# Mutating a nanobody against a RelE/ParE family toxin

The target is a RelE/ParE family toxin of a type II toxin-antitoxin system.

Target sequence: MIVQWTETARLRFQQIKSDHYTQQETIEYKINLIRRVEEKVVSMGTIMPSREYRNTYYCLVDRYVVSYKALDQGERYLITSFKHGAMKRNLKY

Starting nanobody, numbered sequentially along the chain: AVQLQASGGGFVQPGGSLRLSCAASGFTNISSTMGWFRQAPGKEREFVSSIYIFLNLTNYADSVKGRFTISRDNSKNTVYLQMNSLRAEDTATYYCAKTKSRGDYDDYAYWGQGTQVTVSS

Every structure and every effect on binding described here comes from computation, not from experiment.

## F54Y

Problem: Does the F54Y variant retain less affinity than the starting design?

Solution: Yes, it is predicted to retain far less. In the binder's CDR2, F54 rests against target W5, R10 and I34, with a backbone hydrogen bond to R10. With tyrosine, no reliable complex emerges, which suggests that this largely nonpolar site cannot accommodate the added hydroxyl. The starting design remains the current lead.

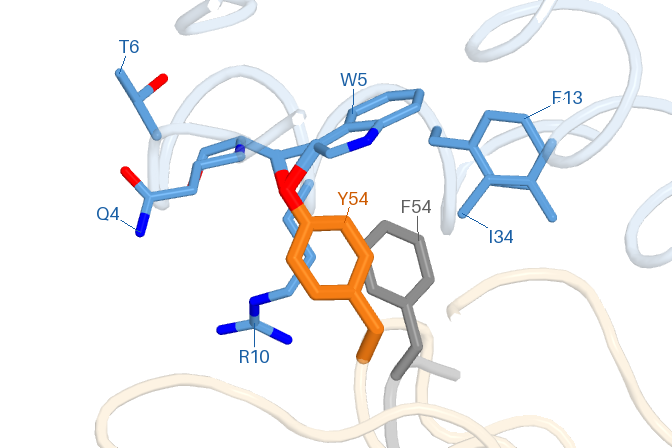
F54Y beside target W5, R10, F13 and I34, with the old side chain gray, the new one orange and target residues blue. Dashes in these pictures mark polar contacts in a single prediction; the text goes by what most predictions agree on, which may be fewer bonds.

## G103S

Problem: Briefly, what does G103S do to binding?

Solution: It has essentially no predicted effect. Binder G103, in CDR3, grazes target I31 and R35, while serine settles against R35. A small side chain apparently fits without adding much, and the mutation is not kept.

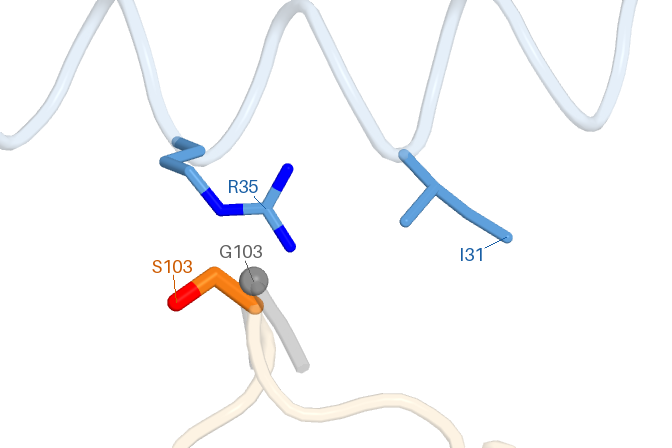
G103S with target I31 and R35.

## N56D and D104S

Problem: With N56D and D104S, would you call the result a stronger or weaker binder?

Solution: Stronger, as modelled, and it becomes the current lead. In CDR2, N56 brushes target Q14, whereas D56 brushes target R10, whose positive charge may suit it. CDR3 position 104 makes no lasting contact either way.

The binder also shifts: its F27 meets target I2, and its S31 hydrogen-bonds to target E38. It gives up the hydrogen bonds from L55 to target Q14 and from R102 to target V3, along with Y105's contact with target I31. Neither mutation can be credited separately.

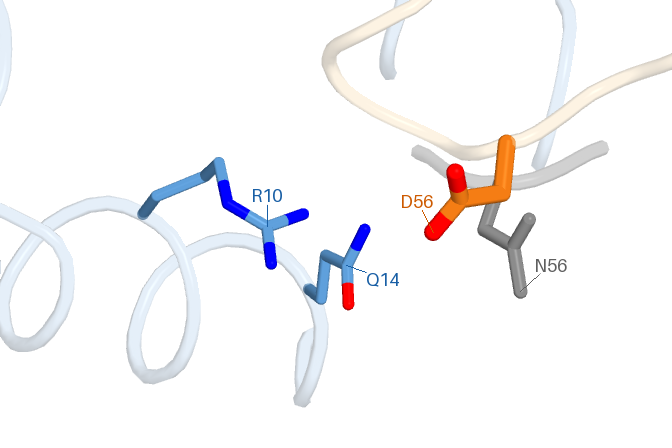
N56D with target R10 and Q14.

## Y108F

Problem: Would Y108F strengthen the binder's grip?

Solution: No, predicted binding stays roughly where it was. Neither ring engages the target steadily from this CDR3 position, so the hydroxyl probably matters little. The current lead keeps Y108.

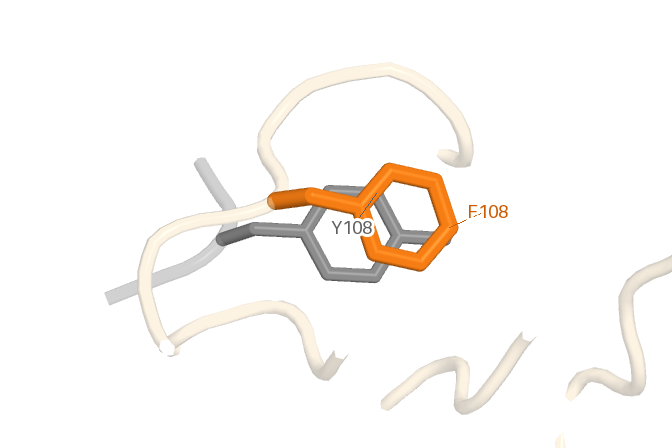
Y108F, with no target residue near enough to draw.

## F54V

Problem: What is your best estimate: does F54V strengthen, weaken or preserve binding?

Solution: It weakens binding greatly, by the computed estimate. Binder F54 now lies against target W5, R10, F13 and I34, with backbone hydrogen bonds to R10 and Q14. Valine yields no credible docking, plausibly because its short, branched side chain cannot fill the ring's space. F54 stays.

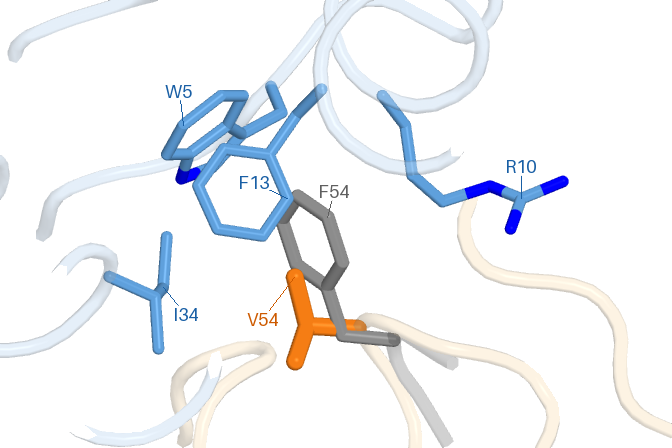
F54V with target W5, R10, F13 and I34.

## Y52F, I53L and R102Y

Problem: Imagine a variant differing from the current lead only by Y52F, I53L and R102Y. How would its affinity compare?

Solution: Its predicted affinity is higher, and all three mutations carry forward. In CDR3, R102 leans on target E38, while Y102 covers both R35 and E38, perhaps because a broad ring lies well along their carbon chains. In CDR2, F52 keeps tyrosine's contact with target I34 but loses target I31, and position 53 stays off the interface. Binder T28 gains a backbone hydrogen bond to target Q4. R102Y is a plausible contributor, but this variant does not isolate it.

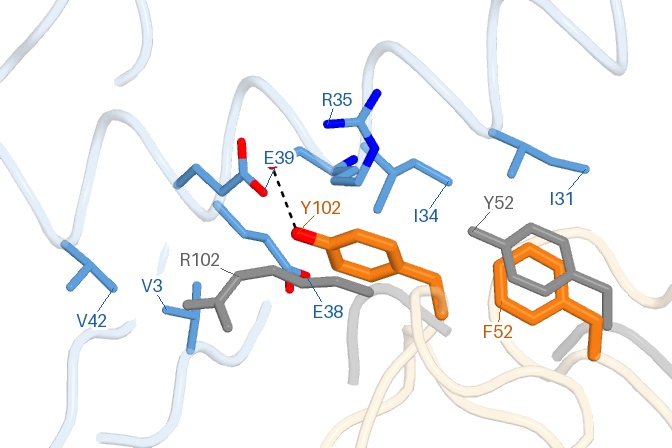
R102Y and Y52F with target V3, I31, I34, R35, E38, E39 and V42.

## T28I and A109P

Problem: Does a variant with T28I and A109P retain less affinity than the current lead?

Solution: Yes, it is expected to retain less. In CDR1, isoleucine loses T28's backbone hydrogen bond to target Q4. Binder K76 also leaves target R10, although binder F27 and Y105 gain contacts with target Q4 and I31, respectively. Position 109 has no steady partner before or after, but proline could constrain CDR3. Either mutation may be responsible, and both are dropped.

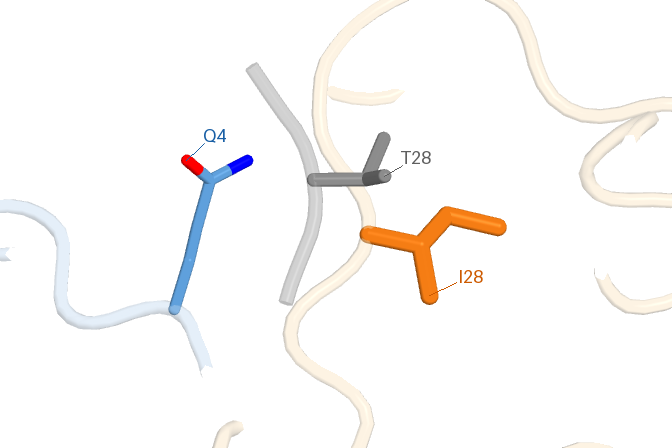
T28I with target Q4.

## I30V, S31Y and L55N

Problem: In brief, how do I30V, S31Y and L55N affect binding?

Solution: They severely impair predicted binding. In the current lead, CDR1's I30 touches target R10, its neighbour S31 hydrogen-bonds to target E38, and CDR2's L55 nestles among target Q14, K30 and I34. The variant has no dependable bound structure. Crowding at binder position 31 and lost hydrophobic surface at 55 are possible causes that cannot be separated here. None of the mutations is kept.

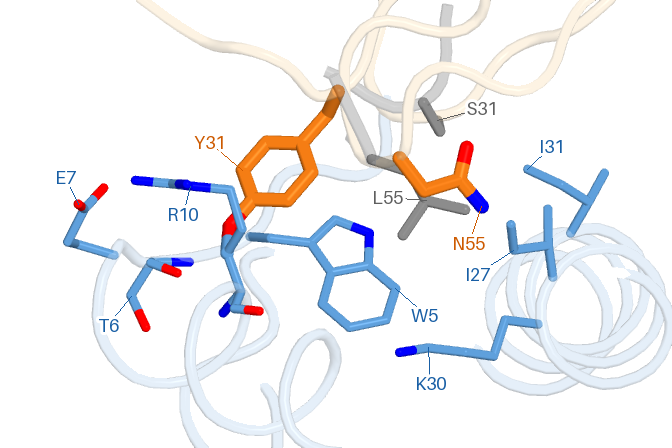
S31Y and L55N with target W5, R10, I27, K30 and I31.

## S31I

Problem: Would S31I tighten the binder's hold?

Solution: No, it loosens the modelled hold. The new isoleucine touches target I34 and E38, but cannot donate serine's hydrogen bond to E38. Other contacts rearrange: binder D56 gains a salt bridge with target R10 and binder L55 reaches target F13, while binder T28 and I30 lose target Q4 and R10, respectively. A small hydrogen-bond donor seems to suit the carboxylate better than hydrophobic bulk does, and S31 stays.

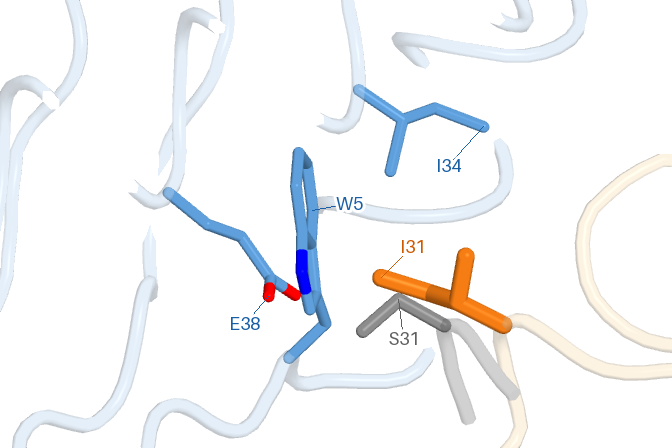
S31I with target W5, I34 and E38.

## F52Y

Problem: Would you estimate that F52Y strengthens, weakens or preserves binding?

Solution: It strengthens binding, by this prediction, and gives the new current lead. Binder F52 contacts target I34, whereas the restored tyrosine spans target I31 and I34, and may cover that helix more fully. The earlier variant containing Y52F may therefore have improved despite that mutation.

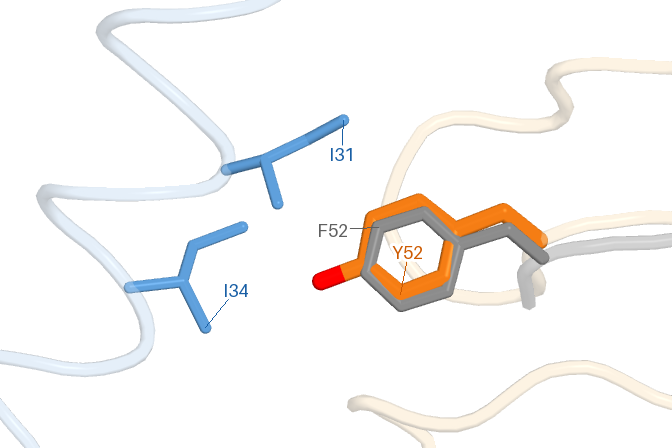
F52Y with target I31 and I34.

## Y52F and D106R

Problem: Suppose only Y52F and D106R distinguish a variant from the current lead. How would its affinity compare?

Solution: Its computed affinity is lower, so it is set aside. In CDR3, D106 forms a salt bridge with target R35. Arginine loses that contact and brings a like charge instead. Binder F52 keeps both target I31 and I34 here, so the contacts show no cost at that position, although phenylalanine was worse than tyrosine when compared alone. Both mutations may contribute.

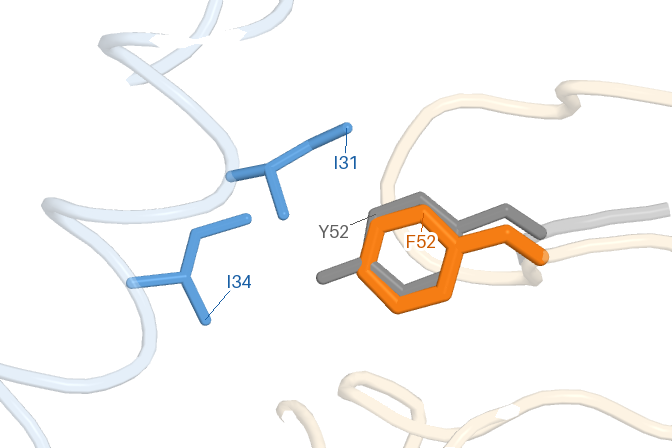
Y52F with target I31 and I34.

## S31T, Y102S and Y105R

Problem: Does the variant carrying S31T, Y102S and Y105R retain less affinity?

Solution: Yes, the prediction is that it retains less. Binder Y102 now spreads across target M1, V3, E38, E39 and V42, while serine offers just a hydrogen bond to E38. Binder T31 preserves the hydrogen bond to target E38 and adds packing against W5, I34 and E38. Binder R105 reaches target I31, where Y105 had no steady contact. Losing the ring at 102 may outweigh these gains, though that is not tested alone. The current lead stands.

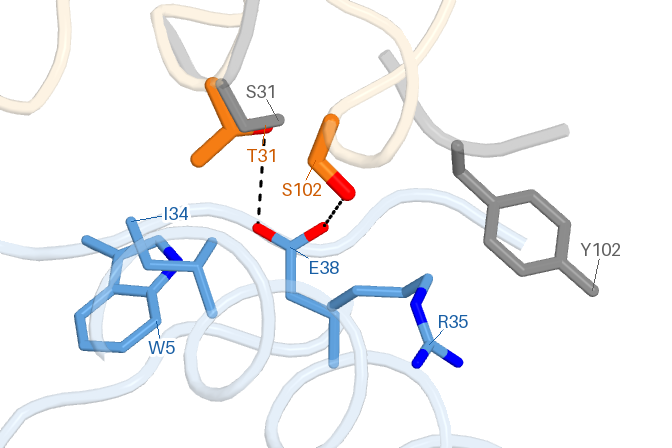
Y102S and S31T with target W5, I34, R35 and E38, the old binder superimposed on the new pose.

## I30S, Y52F and D106R

Problem: Would I30S, Y52F and D106R make a stronger or weaker binder?

Solution: Weaker, as predicted. Binder S30 trades isoleucine's contact with target R10 for packing against target Q4 and W5 and hydrogen bonds to the backbone of V3 and W5. Binder N29 also gains target I2 and V3. However, binder F52 loses target I31, R106 forfeits the salt bridge to target R35, and K76 leaves target R10. The new contacts do not rescue the Y52F and D106R pair, and nothing carries forward.

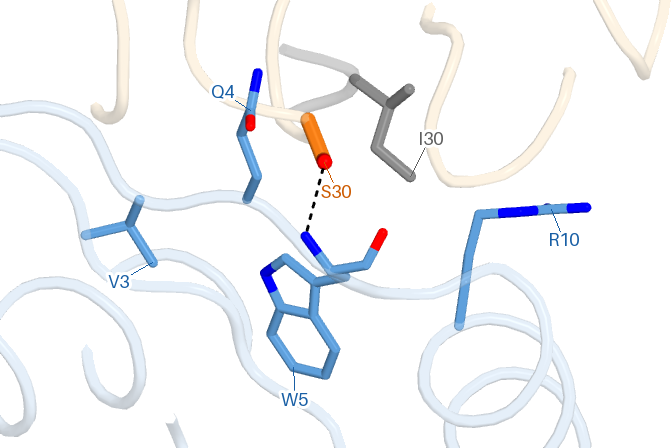
I30S with target V3, Q4, W5 and R10.

## F54D

Problem: Would F54D strengthen the grip on the target?

Solution: No, it weakens the predicted grip drastically, leaving no convincing complex. Aspartate might seem a partner for target R10, but binder F54 also lies against target W5, F13 and I34. Replacing its ring with a short, charged group is probably costly among those nonpolar neighbours. F54 is retained.

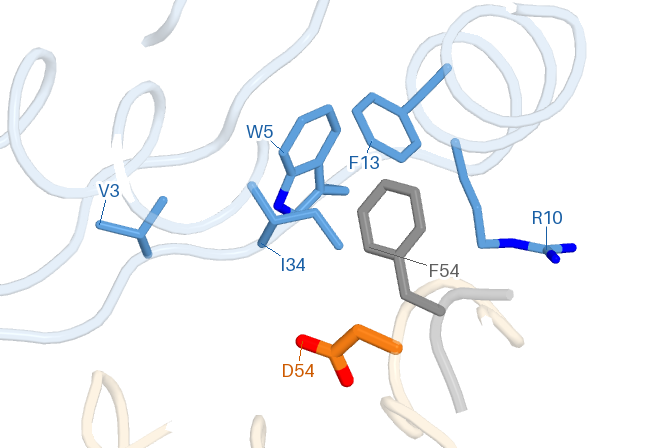
F54D with target V3, W5, R10, F13 and I34.

## G26Q and S31M

Problem: By your estimate, do G26Q and S31M strengthen, weaken or preserve binding?

Solution: They weaken it greatly, as computed. CDR1 position 26 remains without a steady partner, while binder M31 exchanges serine's hydrogen bond to target E38 for contact with target W5 and I34. The binder shifts, and its F27 loses target I2, although its D56 gains polar bonds to target R10 and Q14. This again hints that bulk suits position 31 poorly, but G26Q could also disturb the loop. Both are dropped.

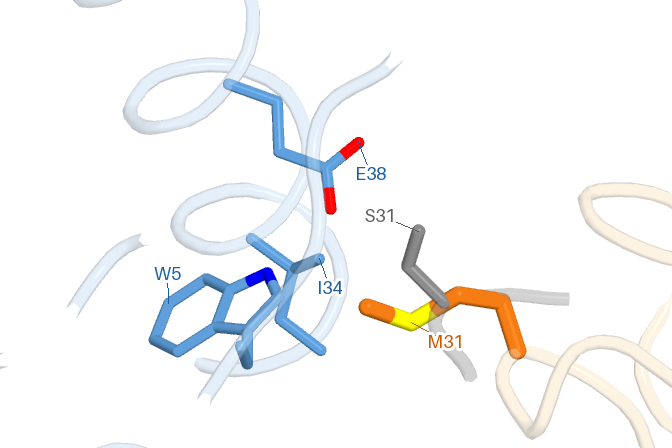
S31M with target W5, I34 and E38.

## F54L and Y105S

Problem: Picture the current lead with only F54L and Y105S added. How would its affinity compare?

Solution: Expected affinity is lower, and the variant is not kept. Binder L54 still contacts target W5, R10, F13 and I34, and adds a backbone hydrogen bond to Q14. Position 105 has no steady contact either way. Among other changes, binder Y52 loses target I31 and binder D56 gains a salt bridge with target R10. Leucine may fill the site less well than phenylalanine, but the contacts do not settle which mutation is at fault.

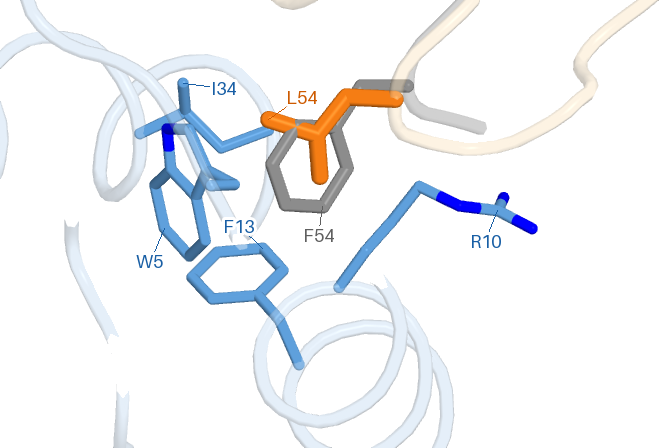
F54L with target W5, R10, F13 and I34.

## F54V in the current lead

Problem: With I53L and R102Y now in place, does F54V retain less affinity than the current lead?

Solution: Yes, far less is predicted. Binder F54 fits against target W5, R10, F13 and I34, whereas valine again gives no trustworthy complex. Improvements elsewhere apparently cannot replace this ring, so F54 stays.

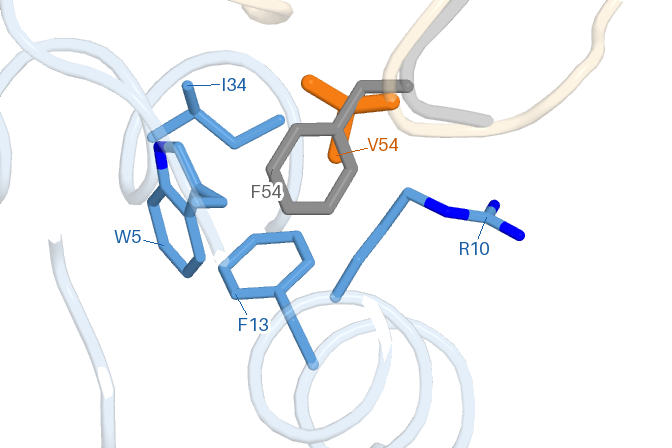
F54V with target W5, R10, F13 and I34.

## What this target wants from a binder

The best design emerges from the F52Y step. It differs from the start by I53L, N56D, R102Y and D104S and is predicted to bind far better, with moderate confidence in its modelled interface.

Final sequence: AVQLQASGGGFVQPGGSLRLSCAASGFTNISSTMGWFRQAPGKEREFVSSIYLFLDLTNYADSVKGRFTISRDNSKNTVYLQMNSLRAEDTATYYCAKTKSYGSYDDYAYWGQGTQVTVSS

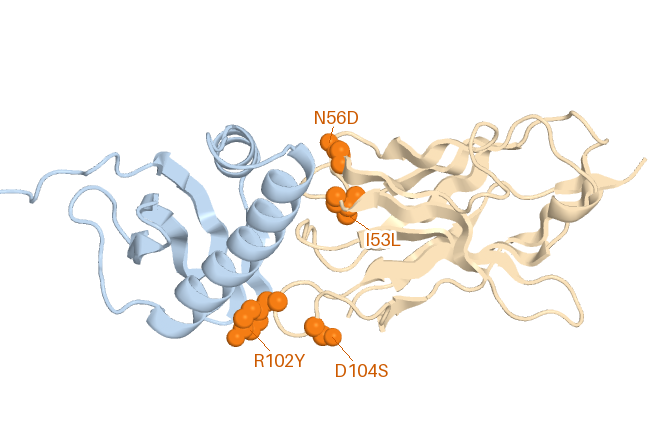
The whole final complex, with the target pale blue, the binder pale orange and side chains that differ from the start as orange spheres.

The predictions favor a hydrophobic CDR2 centred on phenylalanine at 54, against target W5, R10, F13 and I34. Beside it, they prefer tyrosine to phenylalanine at 52, over target I31 and I34. Binder L55 and L57 extend this surface to target K30 and I27, though neither is tested alone.

Around that core, they favor serine at binder position 31 as a hydrogen-bond donor to target E38. With less certainty, because the evidence comes from combined mutations, they also favor a broad aromatic side chain at 102, across target M1, V3, E38, E39 and V42, and an acidic one at 106, facing target R35.

They disfavor shrinking binder F54 or making it polar, placing a bulky side chain at 31, and probably removing the ring at 102 or reversing the charge at 106. Several variants gain contacts elsewhere and still lose predicted affinity, so preserving these positions comes first.